The target is a CARD domain-containing protein from the mussel Mytilus galloprovincialis, and the sequence used may represent just one domain. The binder is a nanobody.

Target sequence: MSVLPLFIDNVLERISKNMDHVHDEVLRKNCKFLKDNLKMEGLLDLMLEKGVFSPKMADEIRSKETTCDQTNTFFIILRRRGPKAFDVFMEGLKESSQTLVLERMEHSLGLDHVDQIH

Starting nanobody: EVQLAESGGGLVEPGGSLRLSCAASGRTDNIALMGWGRQAPGKQRELVATISSSGSAYYVDSVKGRFTISRDNAKNTVYLQMNSLKPEDTAVYYCNAGTRVSPGRLYNSWGQGTQVTVSS

Here is the predicted structure of the unmutated complex.
């Protein structure tokens, strides 16, 4: 990012309940991978424990008949839970020992913003 | 802090092969990703290949089938086998290590670079 954004605009974006667009893009690009590989059971409990999901939200996710629908509903809700929700999701992946998913997300996020020469 | 020591660069004819090595030292206990980037004259540095601690590898399209990345976790060393080299592969190749600060947040360390030149 070679252009300094306006301070007021950045503060308003930080106060927003919307997910960061970089995190949203990573979820979108990996949608099929997540549907195929994410293990919901332990992760959902961690999202409840950390306060990102309410019990009502967890009930909605569990009510879906297929794992695919549960995963879809999980991320629809996650996108609405504020700018920190993605970080909590990533912490949940580590705590639920979902190393394959964690590493895929980290690879997709990219490695180095400070190494962009030019 | 992670230090990276690269070796294996050099001059090679088109169609030839080189093997790059990079050893990581220092605080290596949380290295999640290792890999290689390259920078050709007048171009931006680009990732070439990365490999996770579990062995999952990624390659950019321009090197798929020609380059193979591998990793020895016990030695904290990453290798890049470069076969069927072309003049457009000419670049400074930099070793990269991504240390996990927290899930989804990696701190990147880069080596000093090693020159690879493909020309007749």
């Amino acid at each position: 990012m070679s252009v300094l954004p306006l301070f007021i605009d950045n503060v308003l974006e930080r106060i927003s309940k919307n997910m960061d667009h970089v995190h949203d893009e990573v979820l979108r690009k990996n949608c099929k991978f997540l549907k195929d590989n994410l293990k919901m059971e332990g992760l959902l409990d961690l999202m409840l424990e950390k306060g990102v999901f309410s019990p009502k939200m967890a009930d909605e996710i569990r009510s879906k008949e297929t794992t695919c629908d549960q995963t879809n509903t999980f991320f629809i809700i996650l996108r609405r839970r504020g700018p920190k929700a993605f970080d909590v999701f990533m912490e949940g992946l580590k705590e639920s020992s979902q190393t394959l998913v964690l590493e895929r997300m980290e690879h997709s996020l990219g490695l180095d913003h400070v190494d962009q020469i030019h | 802090e992670v230090q990276l020591a690269e070796s294996g660069g050099g001059l090679v004819e088109p169609g030839g092969s080189l093997r790059l090595s990079c050893a990581a030292s220092g605080r290596t206990d949380n290295i999640a990703l290792m890999g290689w980037g390259r920078q050709a004259p007048g171009k931006q540095r680009e990732l070439v290949a990365t490999i996770s601690s579990s062995g999952s590898a990624y390659y950019v399209d321009s090197v798929k089938g020609r380059f193979t990345i591998s990793r020895d976790n016990a030695k904290n060393t990453v290798y890049l086998q470069m076969n069927s080299l072309k003049p457009e592969d000419t670049a400074v190749y930099y070793c990269n290590a991504g240390t996990r600060v927290s899930p989804g947040r990696l701190y990147n360390s880069w080596g000093q670079g090693t020159q690879v030149t493909v020309s007749s």

The site is largely helical and rich in charged side chains. From the nanobody's CDR2, S52 and S54 hydrogen-bond to target E103, and T50 to target H107. CDR3 reaches target M90, E91, K94 and E106, while framework L47 rests on target L111.

Numbering runs sequentially along each chain, without an antibody scheme. Every structure here, like every gain or loss in binding, is a computed estimate rather than a measurement. Each round makes substitutions in the parent, the best nanobody so far.

## Round 1: P103I and G104R

In CDR3, P103 lies against target M90, E91 and K94, and the G104 backbone hydrogen-bonds to target E106. Together, P103I and G104R are predicted to impair binding severely. No reliable complex emerges, so the parent stays. Rigid proline beside flexible glycine may set a loop shape that other residues reproduce poorly.

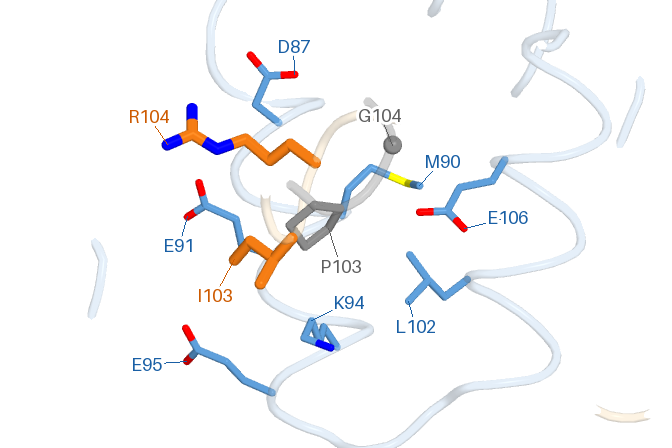
P103I and G104R on the parent's pose near target M90, K94 and E106, with old side chains gray, new ones orange and target residues blue. Throughout, dashed lines are the polar contacts of just the one model drawn; only those that persist from model to model count as bonds in the text.

## Round 2: T50V and S53N

These substitutions fall in CDR2, where T50 hydrogen-bonds to target H107 and S53 has no lasting contact. The pair is predicted to impair binding greatly and leaves the pose uncertain. Valine matches threonine's size but lacks its hydroxyl, a plausible cause, although S53N may contribute.

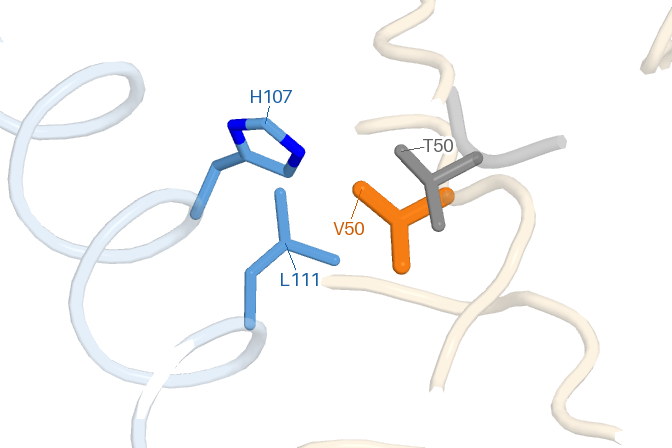
T50V beside target H107 and L111.

## Round 3: P103N and N108R

P103 sits on target M90, E91 and K94, whereas N108, later in CDR3, has no steady partner. Replacing both is predicted to impair binding sharply. The model cannot place the variant with confidence. Proline's loss recurs from round 1, but arginine's effect cannot be separated from it.

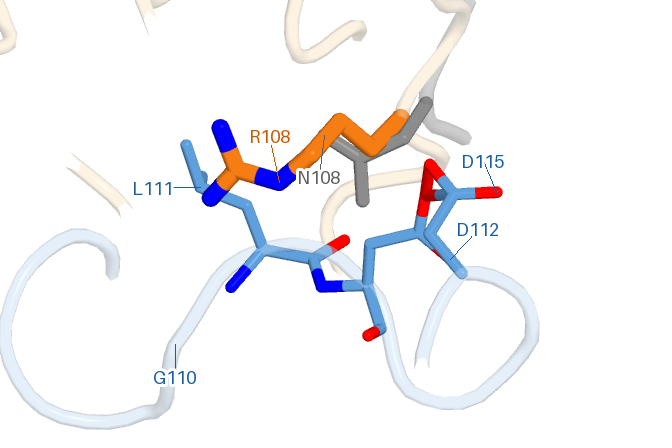
N108R on the parent's pose near target G110, D112 and D115.

## Round 4: S53V and T99R

Neither S53 in CDR2 nor T99 in CDR3 touches the target consistently. The two substitutions are predicted to improve binding, and both are carried forward. V53 only grazes target E103 and R99 finds no regular partner, so the contacts do not explain the gain.

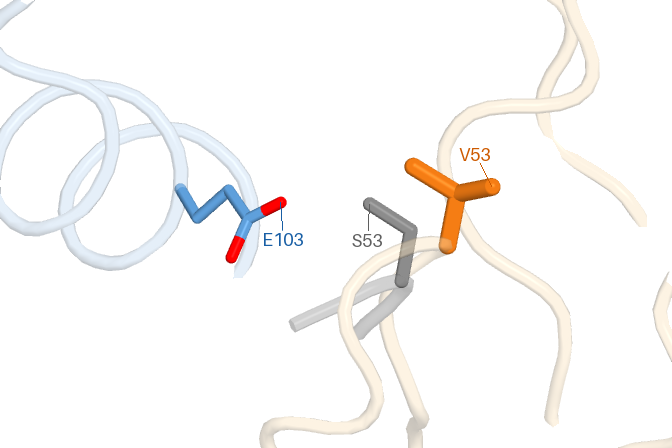
S53V beside target E103.

## Round 5: I51S and N108Q

I51 in CDR2 brushes target H107, and N108 now brushes target H118. This combination is predicted to improve binding and becomes the parent.

S51 remains marginal, but Q108 hydrogen-bonds to the backbone of target G110, perhaps thanks to glutamine's longer reach. The pose shifts: S102 gains a hydrogen bond to target D87, P103 leaves target M90 and K94 and settles against D87, and the G104 backbone bonds to target H23. L33 loses its packing on target E106. The added polar contacts may account for the gain, though neither substitution is tested alone.

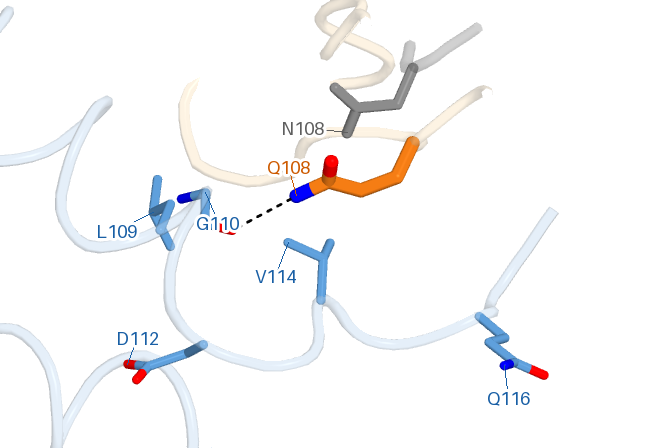
N108Q near target L109, G110 and D112.

## Round 6: L33I and S56D

L33 in CDR1 leans on target H107, while S56 in CDR2 hydrogen-bonds to target E103 and H107. The changes are predicted to impair binding, and the parent stands. I33 and D56 still reach H107, but the pose moves and both D56 and S52 are left without a bond to E103. Aspartate cannot normally donate a hydrogen bond as serine does, and may repel the glutamate.

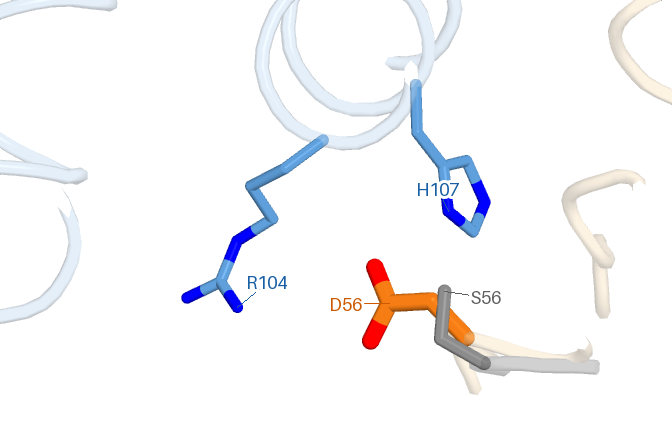
S56D near target R104 and H107, with the parent laid onto the new pose.

## Round 7: L33F and P103S

L33 contacts target H107, and P103 now rests on target D87 and E91. With both replaced, the variant is predicted to impair binding heavily and has no dependable pose. Phenylalanine may crowd the histidine, or serine may loosen the CDR3 loop.

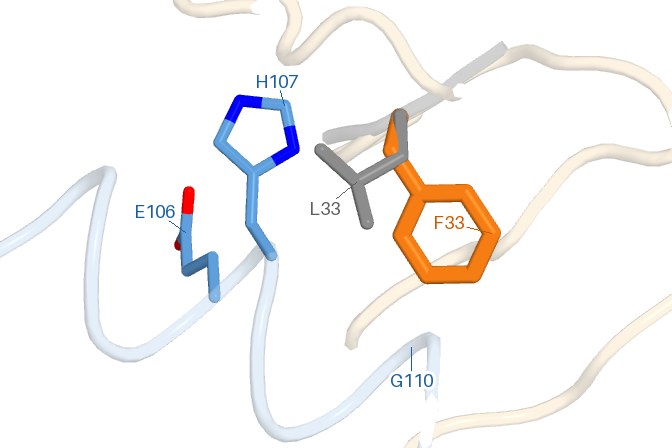
L33F on the parent's pose near target E106, H107 and G110.

## Round 8: Y58F and R100I

Y58 in CDR2 covers target H107 and L111, and R100 in CDR3 forms a salt bridge with target E106. Exchanging them is predicted to impair binding drastically. No convincing complex forms. Phenylalanine keeps the ring while isoleucine abolishes the charge, so the salt bridge is the likelier loss, though this is not isolated.

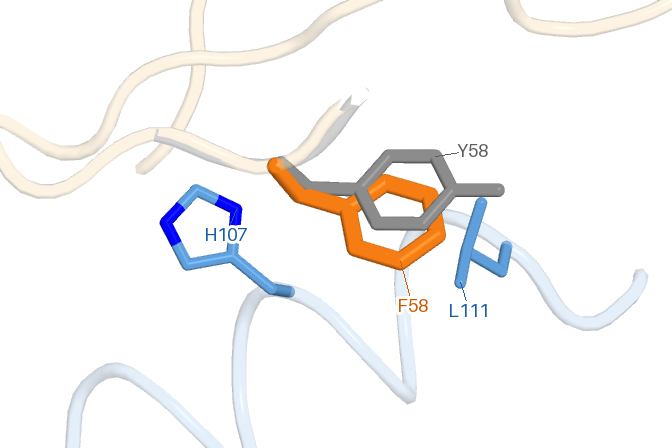
Y58F on the parent's pose beside target H107 and L111.

## Round 9: S102R and L106F

Within CDR3, S102 hydrogen-bonds to target D87 and L106 lies against target L109. These larger replacements are predicted to impair binding substantially. R102 forms a salt bridge with D87, and F106 touches target E106 as well as L109, but R105 no longer packs on target H23. The extra bulk may disturb the loop more than the new contacts repay.

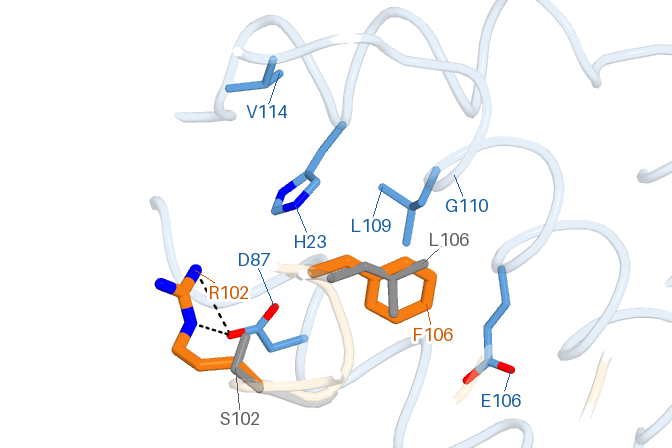
S102R and L106F near target H23, D87, E106 and L109.

## Round 10: A57T and L106R

A57 in CDR2 skims target H107, and L106 contacts target L109. The variant is predicted to impair binding. It docks differently, with R106 against target V22, salt-bridged to target E25 and bonded to the backbone of target S108 and L109. T57 grazes target H23. A charged side chain may be ill suited to leucine's nonpolar seat.

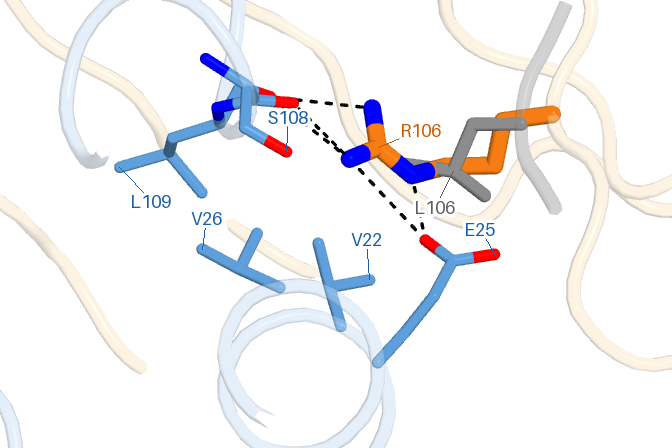
L106R near target V22, E25 and L109, with the parent laid onto the new pose.

## Round 11: S52L and G104S

S52 hydrogen-bonds to target E103, and the G104 backbone to target H23 and D87. Substituting both is predicted to impair binding profoundly, with no trustworthy pose. Leucine has no hydroxyl to offer the glutamate, and even serine may be too large for glycine's place.

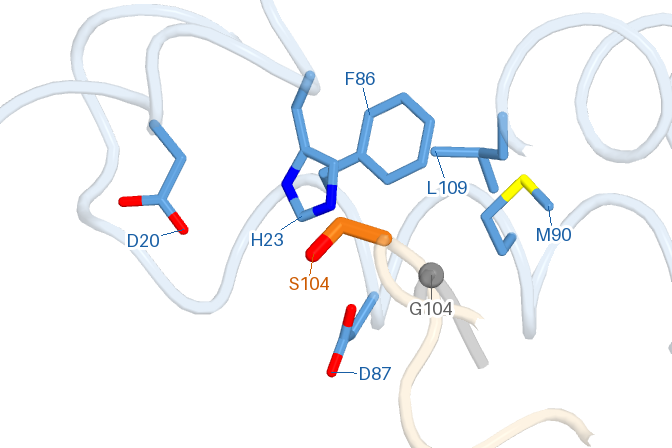
G104S on the parent's pose near target H23, F86 and D87.

## Round 12: L33A and S102R

In the parent, L33 meets target H107 and S102 bonds to target D87. This pairing is predicted to impair binding. A33 loses steady contact, and R102 just reaches target E106. As the pose slides, S56 loses its bonds to target E103 and H107, and R100 nears the like charge of target K94. Alanine is probably too short to support the histidine, although S102R also accompanied a loss in round 9.

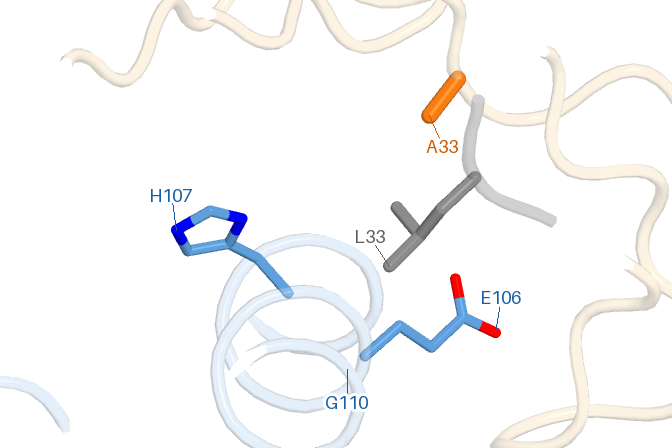
L33A near target E106, H107 and G110.

## Round 13: S51H and G104D

S51 lies at the edge of target H107, while G104 bonds through its backbone to target H23 and D87. The substitutions are predicted to impair binding severely, and the complex cannot be modelled reliably. Aspartate would add bulk and negative charge beside D87, and histidine may fit poorly at binder position 51.

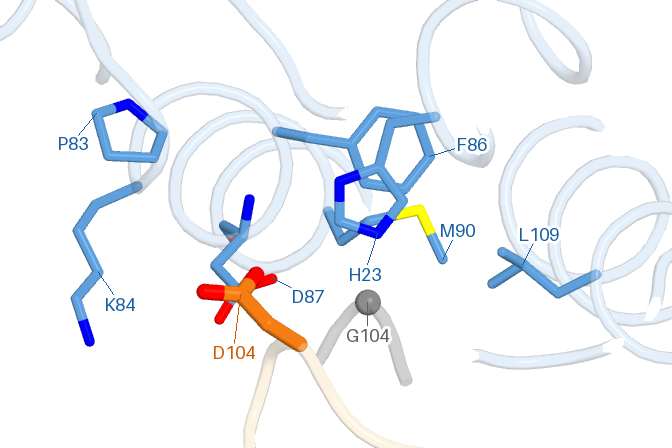
G104D on the parent's pose near target H23, D87 and M90.

## Round 14: S52R and Q108K

S52 bonds to target E103, and Q108 to the backbone of target G110. Making both positive is predicted to impair binding greatly. R52 forms a salt bridge with target D112 and bonds to target H107, while K108 pairs with target D115 and the backbone of target L111 and H113. However, the pose shifts, L33 and S56 lose contacts, and R100 approaches target K94. The new salt bridges seem to come at the expense of the existing fit.

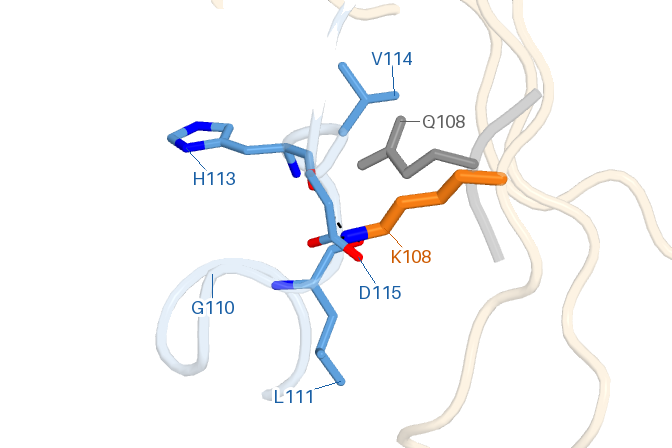
Q108K near target L111, H113 and D115, with the parent laid onto the new pose.

## Round 15: A32I and S51G

A32 in CDR1 lightly touches target E106, as S51 does target H107. Changing them is predicted to impair binding markedly. Both new residues stay peripheral, but S56 loses its backbone bond to H107, R105 leaves target H23, and R100 nears target K94. The effect may be indirect, through altered loop shape.

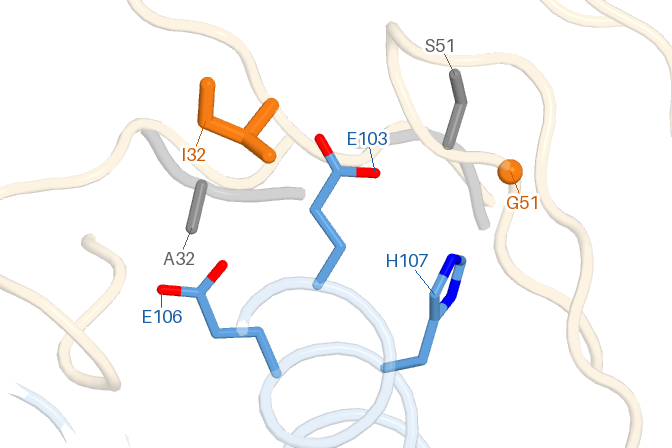
A32I and S51G near target E103, E106 and H107.

## Round 16: S51N and P103M

S51 hardly contacts target H107, and P103 sits against target D87 and E91. The pair is predicted to impair binding. N51 stays marginal, while M103 leaves D87 and lies along target M90, E91 and K94. Methionine supplies nonpolar surface but presumably not proline's hold on the backbone.

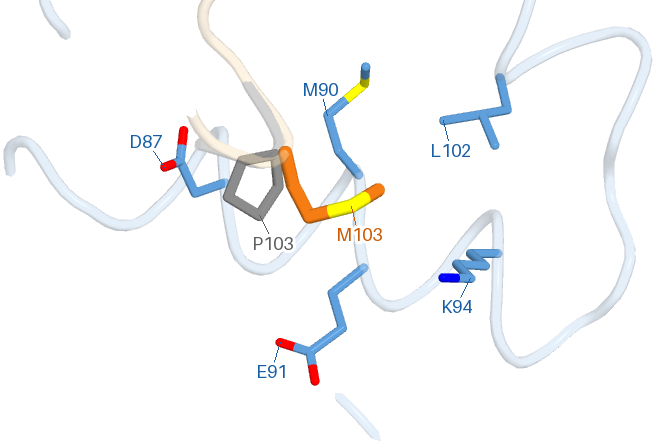
P103M near target D87, M90, E91 and K94.

## Round 17: A57G and L106M

A57 borders target H107, and L106 rests on target L109. Though modest, these changes are predicted to impair binding. G57 still grazes H107 and M106 adds contact with target E106, but R105 comes away from target H23, as in round 9. Leucine's branched shape may position CDR3 better.

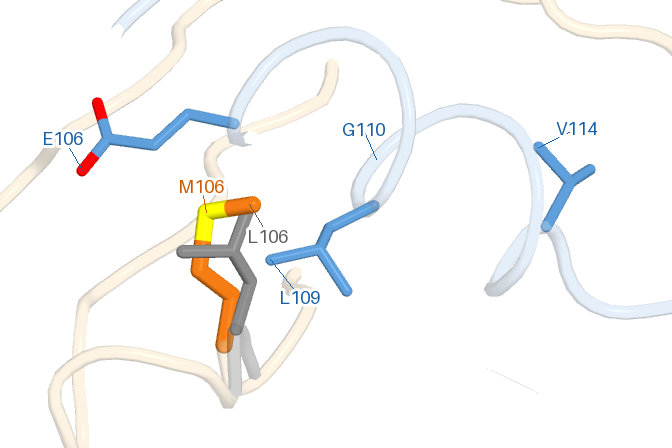
L106M beside target E106 and L109.

## Round 18: L106H and Y107Q

In CDR3, L106 packs against target L109 and Y107 against target H118. Their replacement is predicted to impair binding strongly. H106 trades L109 for target E106, Q107 has no steady partner, and in the shifted pose Q108 loses its bond to target G110. Nonpolar and aromatic packing probably helps hold this stretch in place.

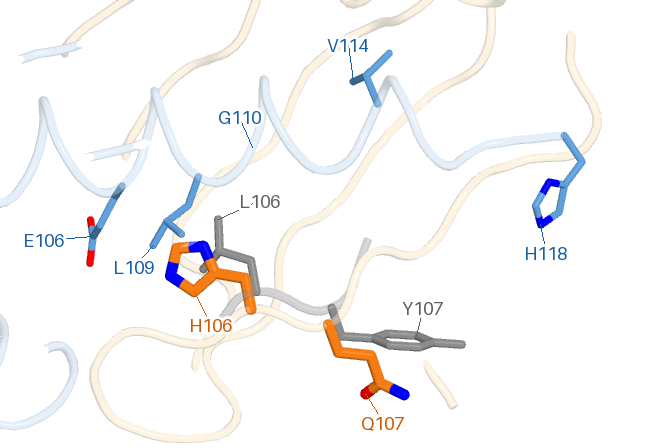
L106H and Y107Q near target E106, L109 and H118.

## Round 19: S56L and A57T

S56 hydrogen-bonds to target E103 and H107, and neighbouring A57 skims H107. The two changes are predicted to impair binding sharply. T57 remains marginal, and L56 packs on target L100, E103, R104 and H107 without hydrogen bonds. The pose moves, Y58 leaves H107, and S102 and P103 leave target D87. Broader packing apparently cannot replace serine's polar contacts.

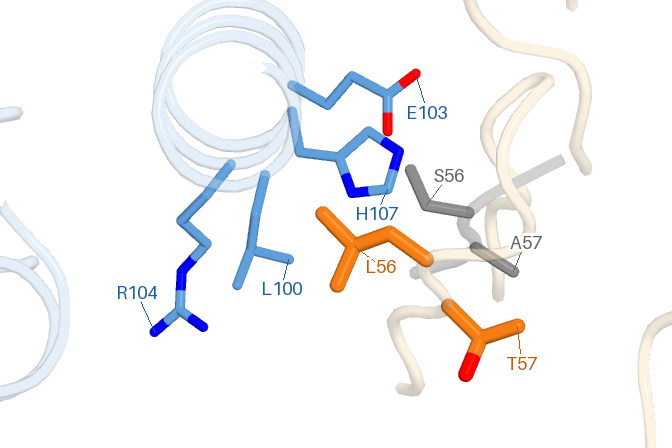
S56L and A57T near target L100, E103, R104 and H107.

## The resulting design

The best design overall comes from round 5 and carries I51S, S53V, T99R and N108Q. Its modelled interface is confident, and it is predicted to bind far better than the starting nanobody.

Final nanobody: EVQLAESGGGLVEPGGSLRLSCAASGRTDNIALMGWGRQAPGKQRELVATSSVSGSAYYVDSVKGRFTISRDNAKNTVYLQMNSLKPEDTAVYYCNAGRRVSPGRLYQSWGQGTQVTVSS

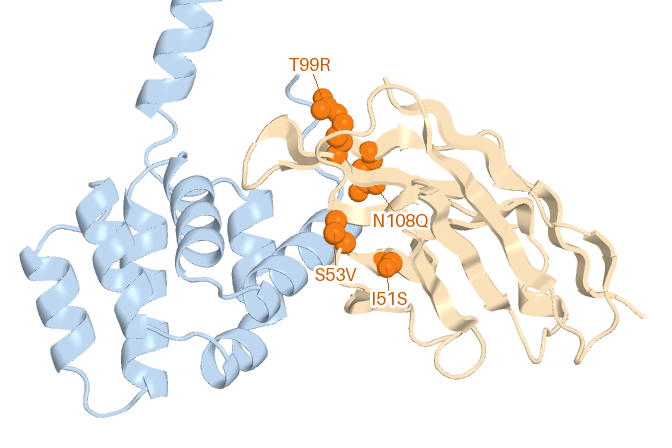
The final complex, with the target pale blue, the binder pale orange and side chains that differ from the start as orange spheres.

## What the target wants

Because substitutions came in pairs, individual preferences remain inferences. Around target E103 and H107, the predictions favor small hydroxyl side chains at binder positions 50, 52, 54 and 56. Binder L33 and Y58 supply packing on H107, and L47 and Y58 on target L111.

In CDR3, they favor keeping R100 paired with target E106 and away from target K94, and R105 paired with target D20 and D115. The compact S102, P103 and G104 segment suits target D87, E91 and H23. Leucine at binder position 106 fits target L109, aromatic Y107 meets target H118, and neutral Q108 reaches the backbone of target G110.

The predictions argue against replacing the loop's proline or glycine, resizing L33, or putting acidic or bulky side chains beside target E103. Extra salt bridges and wider packing bring no predicted benefit in variants that disturb this existing network.